Minibinder substitutions against a Pontibacterium STAS domain-containing protein

The target is a STAS domain-containing protein from Pontibacterium, possibly a single domain of it.

Target sequence: MREFNLPESCTVVSVRGLHRQLTELAASQSDVSLNASNVTAIDAASLQTLTAFIIAQNQSGKKTIWTGCSATFTDAVSLLGLKEQLGLL

Starting binder sequence: MVKYLKELYDQHKDDPDLLELLLEVNWVLAQTKEDKKIVREFVKKLEKKDPSAVKDVKKLIAAS

Backbone model:
């Protein structure tokens, strides 16, 4: 299982880098653990990018789990209504 | 899910490469025919302004 730690700031300014890293993880065809414990800023573009990654992983039969979520991350997920799609119910 | 696409598109009108990335992401997010139609409408909108920017998202949609 590959581990991925989300950076402290996950916003539109950095979303290209986030997308590139997630695309490389998907190409490895591995189960992935995601850690959002350090996230202090996140926006809709980054959350959409994460959600698309998890959908693609599920379609490939790959497992994705969350090992940690900051309050900032959890609040943003709830505000955008993405709890179920991200597997955070 | 694609309901935020209009806001994000309007906020980033000056960055066609970012818009293309957002369209690819929202194509994957689109789970219904209606959501897919919305994404296609924004792809056409970007194509009118910058035809070269949509090449990759058009390939993704065609492969679906």

All structures and effects on binding described here are computed predictions, not laboratory measurements.

The first variant applies D15N/L18M to the starting design, which serves as the reference. Binder D15, in a loop, forms a salt bridge with target R16, and L18, in helix 2, packs against target V12. The pair is expected to reduce affinity. The variant has no reliable placement on the target. Losing the charge or exchanging branched leucine for flexible methionine could each be responsible.

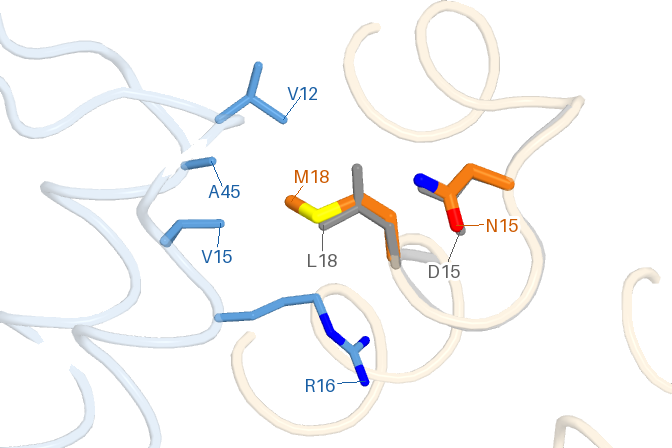
D15N and L18M near target V12, V15, R16 and A45, with old side chains in gray, new ones in orange and target residues in blue. Dashes in these pictures mark polar contacts in a single prediction; the text counts only contacts that most of the models share.

Y4W/V25T changes both binder helices. Y4, in helix 1, rests on target L80, while V25, in helix 2, lies against target Q48 and T49. Affinity is expected to fall, and the binding geometry is uncertain. Tryptophan adds bulk and threonine replaces a packing methyl with a hydroxyl, but their effects cannot be separated.

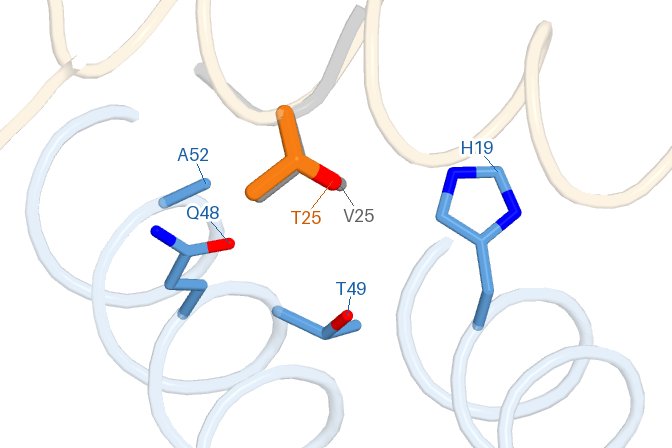
V25T beside target H19, Q48, T49 and A52.

In H12R/L29F, the binder's loop histidine starts out touching target V12, and its helix 2 leucine sits on target Q48, T51 and A52. This variant is expected to reduce affinity sharply. No dependable complex emerges. The phenyl ring may crowd the target helix, or the long, charged arginine may be a poor partner for valine.

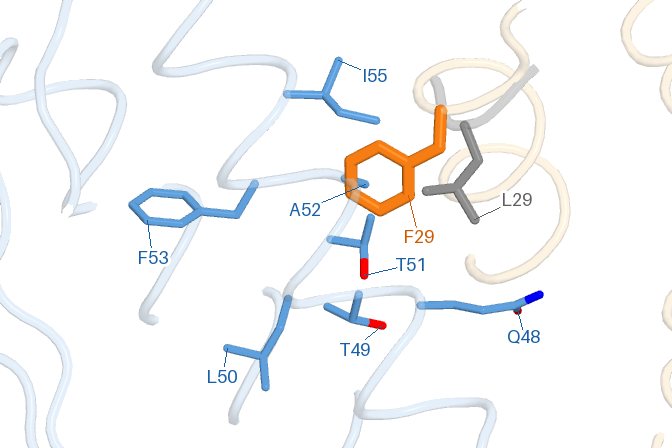
L29F, laid onto the reference pose, with target residues Q48 to F53 and I55.

N26D alters a helix 2 residue that hydrogen-bonds to target Q48. A reduction in affinity is expected, with the binder's position left unresolved. Aspartate has nearly the same shape as asparagine but is charged and cannot donate a hydrogen bond, which suggests that a neutral amide suits this contact.

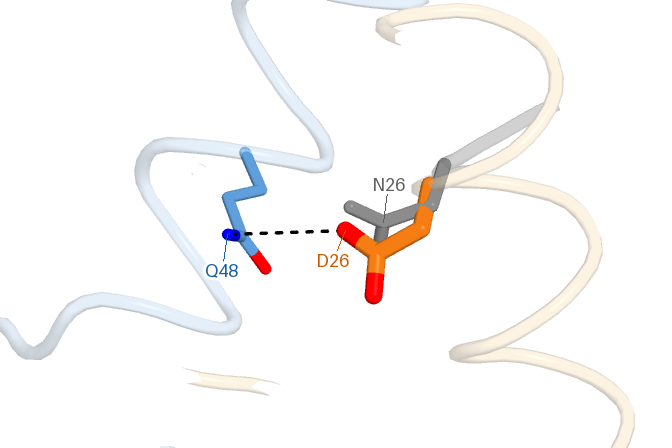
N26D next to target Q48.

L21K replaces the helix 2 leucine that packs against target R16 and H19. The substitution is expected to reduce affinity greatly. Although the pose is too uncertain to interpret, a long, positively charged side chain is probably unwelcome beside the target's arginine.

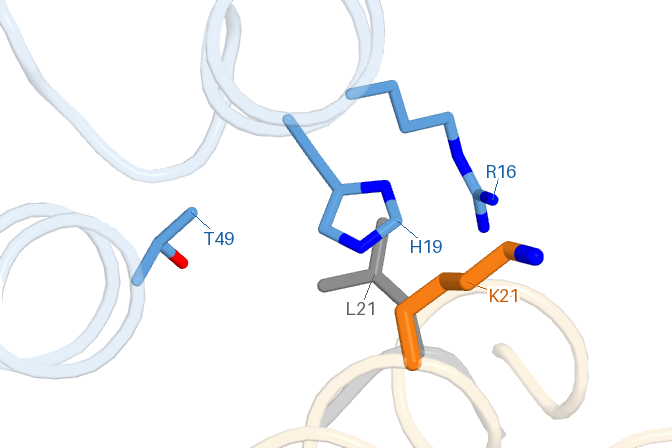
L21K, laid onto the reference pose, with target R16, H19 and T49.

L18Q/V28I involves two helix 2 residues: L18 on target V12, and V28 on target A52 and I55. Here the expected loss of affinity is large, and no trustworthy binding mode is found. Glutamine puts a polar group into a nonpolar contact and isoleucine needs more room than valine, so either may contribute.

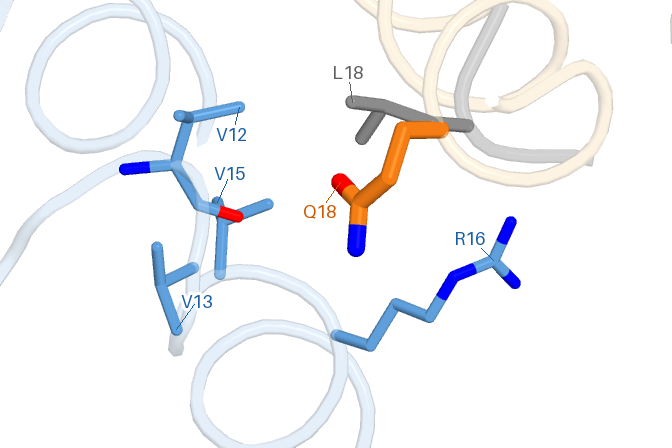
L18Q near target V12, V13, V15 and R16.

L18F/V28K revisits binder L18 and V28, with their contacts to target V12 and to target A52 and I55. The combination is expected to reduce affinity. Its placement is also unclear. Plausible causes are a ring that fits less well than leucine and a charge introduced on a nonpolar patch.

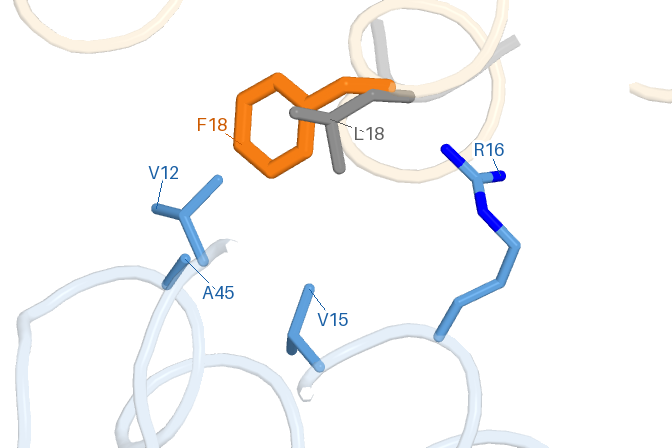
L18F near target V12, V15, R16 and A45.

M1N/T32S changes two binder loop positions. M1 packs against target L82, whereas T32 makes no consistent contact. The pair is expected to enhance affinity and becomes the reference. N1 only grazes target Q85, and S32 still has no lasting partner. These contacts do not explain the gain, though they suggest that packing on target L82 is dispensable.

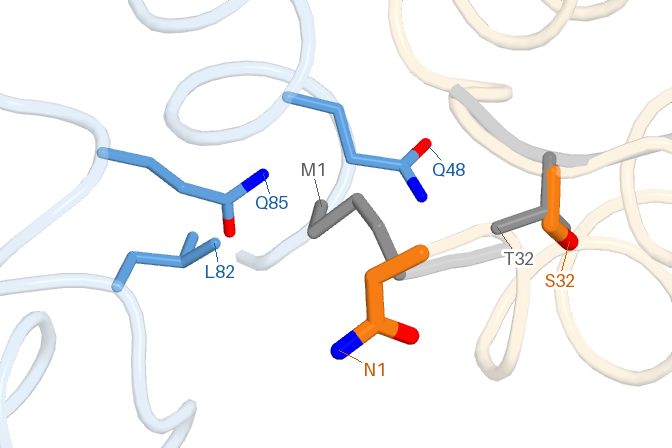
M1N and T32S with target Q48, L82 and Q85.

V25R replaces the binder valine that lies on target Q48 and T49. Affinity is expected to drop steeply, and the binder cannot be positioned with confidence. Arginine is probably too long and polar for this central site. Together with the earlier variant containing V25T, this points to a preference for a small nonpolar residue.

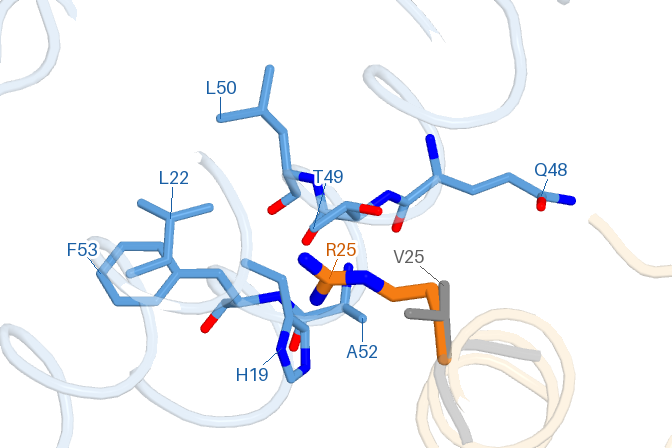
V25R, laid onto the reference pose, with target H19, L22, Q48, T49, L50, A52 and F53.

D15Y substitutes the binder aspartate that pairs with target R16. It is expected to reduce affinity. The tyrosine finds no stable contact, so the likely cost is a salt bridge lost with nothing in its place. The earlier variant containing D15N removes the same charge.

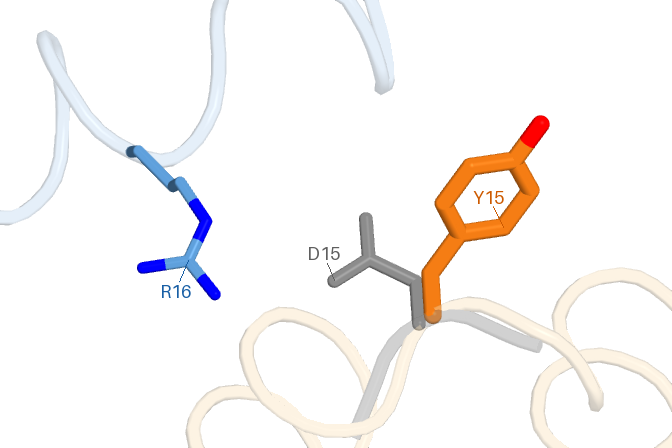
D15Y near target R16.

V28P changes the helix 2 valine that rests on target A52 and I55. The expected effect is enhanced affinity, and the substitution is carried into the reference. Proline keeps both contacts, and binder V25 now reaches target A52 as well. Proline often disrupts helices, but this one is near the end of helix 2, where its compact, nonpolar ring may let the binder settle closer.

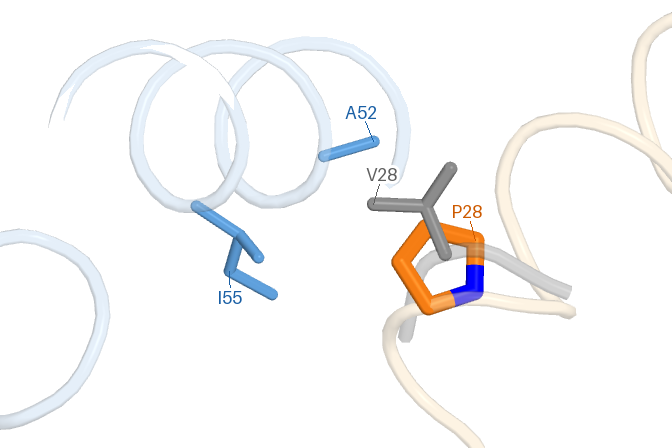
V28P beside target A52 and I55.

H12I/L21H alters binder H12, which touches target V12, and L21, which lies on target R16 and H19. Together they are expected to reduce affinity severely. The resulting pose is unreliable. A rigid imidazole at position 21 may fit poorly between the target's arginine and histidine, although the loop substitution could be equally costly.

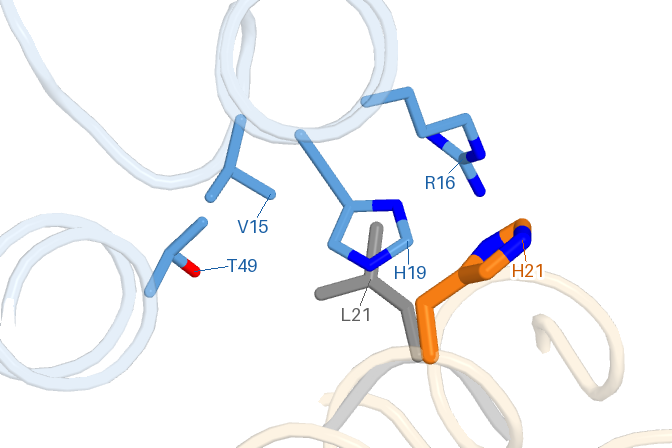
L21H, laid onto the reference pose, with target V15, R16, H19 and T49.

N26S returns to the binder asparagine that hydrogen-bonds to target Q48. Reduced affinity is expected. Serine makes only a glancing contact with that glutamine, and new packing between binder L29 and target I55 does not compensate. Read alongside N26D, this suggests that the position needs both the reach and the neutral amide of asparagine.

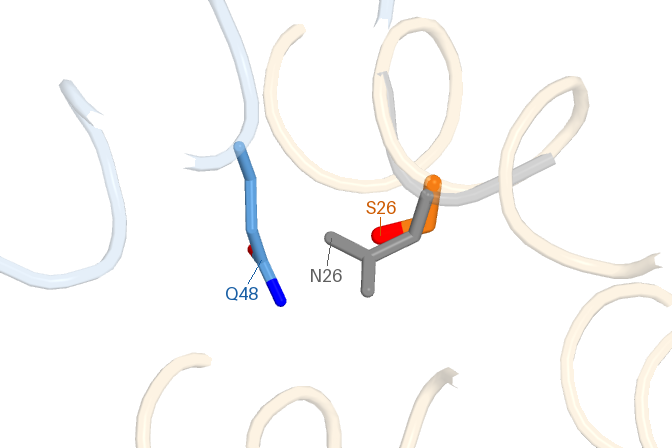
N26S next to target Q48.

L8Y/L21T changes one residue in each binder helix. L8, in helix 1, only brushes target A44, A45 and Q48, while L21 packs on target R16 and H19. This variant is expected to enhance affinity greatly and takes over as the reference. Y8 packs against target A45 and Q48 and hydrogen-bonds to both, using the backbone in the case of A45. T21 retains the leucine's partners.

The surrounding contacts adjust too. Binder D17 and L18 now pack on target R16, and binder V25 gains target H19 while leaving A52. The salt bridge from binder D15 disappears, as does the contact between binder L22 and target A45. Tyrosine plausibly anchors a loosely filled site while the smaller threonine allows a closer approach, but neither is tested alone.

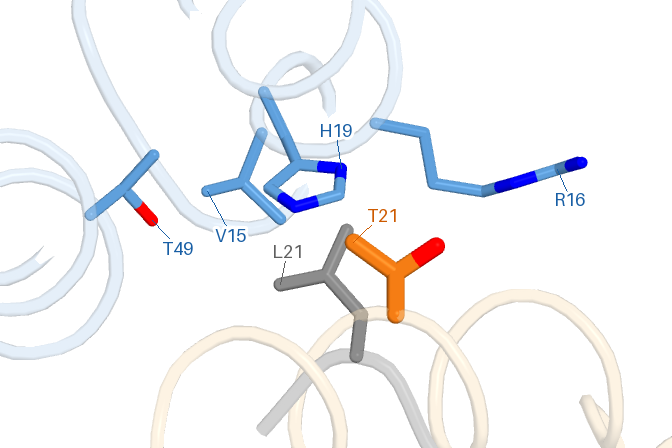
L21T with target V15, R16, H19 and T49.

Y4F/D17L replaces binder Y4, now resting on target A44 and L80, and D17, which packs against target R16 from helix 2. Affinity is expected to stay about the same, so the reference is kept. F4 holds on to target A44 but not L80, and L17 still lies against target R16. Neither the hydroxyl nor the negative charge seems essential, unless the two effects cancel.

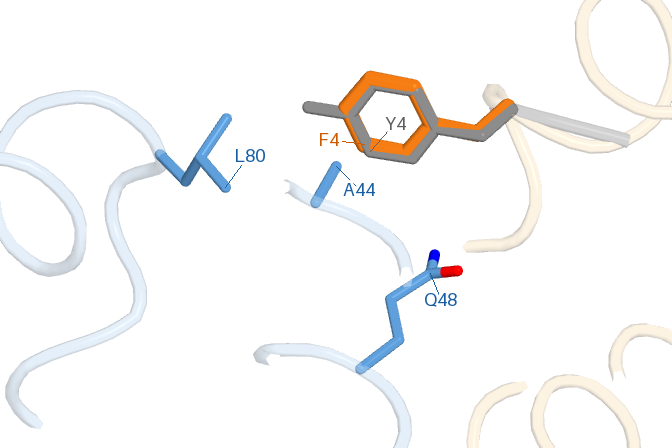
Y4F with target A44, Q48 and L80.

H12L/L18F changes binder H12, on target V12, and L18, on target V12 and R16. A large reduction in affinity is expected. The binder shifts, with L12 touching target V12, V15 and R16, and F18 moving to target V15, H19 and T49. Binder Y8 picks up target A44, and binder Q11 packs on target V12 and makes a backbone hydrogen bond with R16. However, Y8 loses its hydrogen bond to the target A45 backbone, and binder D17 and T21 both leave target R16. The new packing apparently cannot make up for disturbing those contacts.

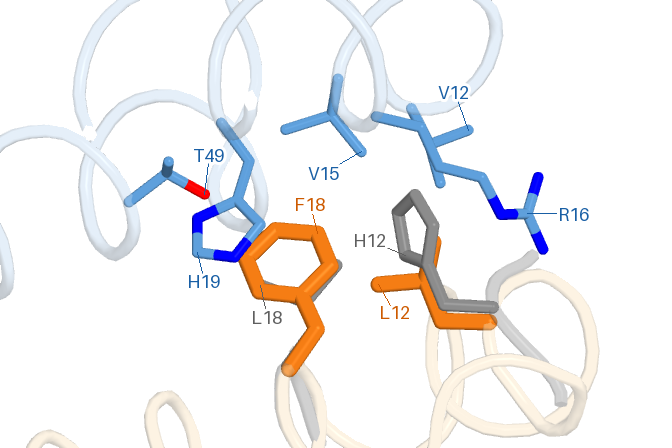
H12L and L18F, with the old binder laid onto the new pose, near target V12, V15, R16, H19 and T49.

The best design overall carries M1N/L8Y/L21T/V28P/T32S. Its interface is predicted with confidence, and it is expected to bind far more strongly than the starting design.

Final binder sequence: NVKYLKEYYDQHKDDPDLLETLLEVNWPLAQSKEDKKIVREFVKKLEKKDPSAVKDVKKLIAAS

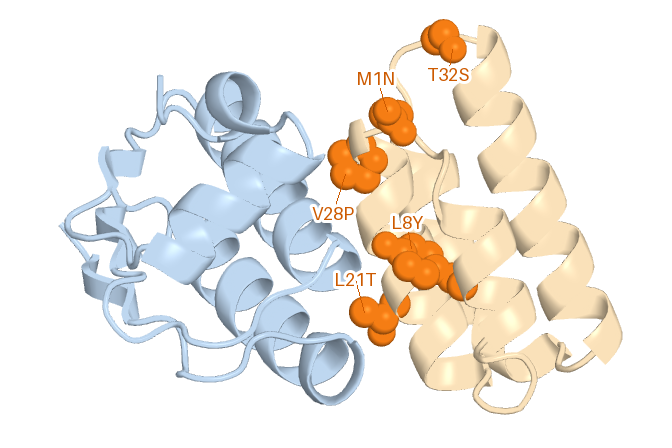
The whole final complex, with the target in pale blue, the binder in pale orange and the side chains that differ from the start as orange spheres.

The predictions favor a binder that lays compact side chains along the target's helices and forms neutral hydrogen bonds around target Q48. Binder Y8 bonds to that glutamine and the target A45 backbone, while N26 supplies an amide that neither aspartate nor serine replaces. Along helix 2, the favored residues are a small threonine at 21 against target R16 and H19, valine at 25 against target H19, Q48 and T49, proline at 28 on target A52, and leucine at 29 on target Q48 and T51.

Around target V12 and R16, the predictions favor keeping binder H12 and L18, although these positions are only ever changed in pairs of substitutions. Binder position 4 appears to accept tyrosine or phenylalanine against target A44, and position 17 aspartate or leucine against target R16. The D15 salt bridge seems useful early on but is absent from the best design. The clearest things to avoid are long, positively charged side chains at binder positions 21 and 25. On weaker evidence, the predictions also disfavor aromatic rings at 18, 21 and 29 and lysine at 28.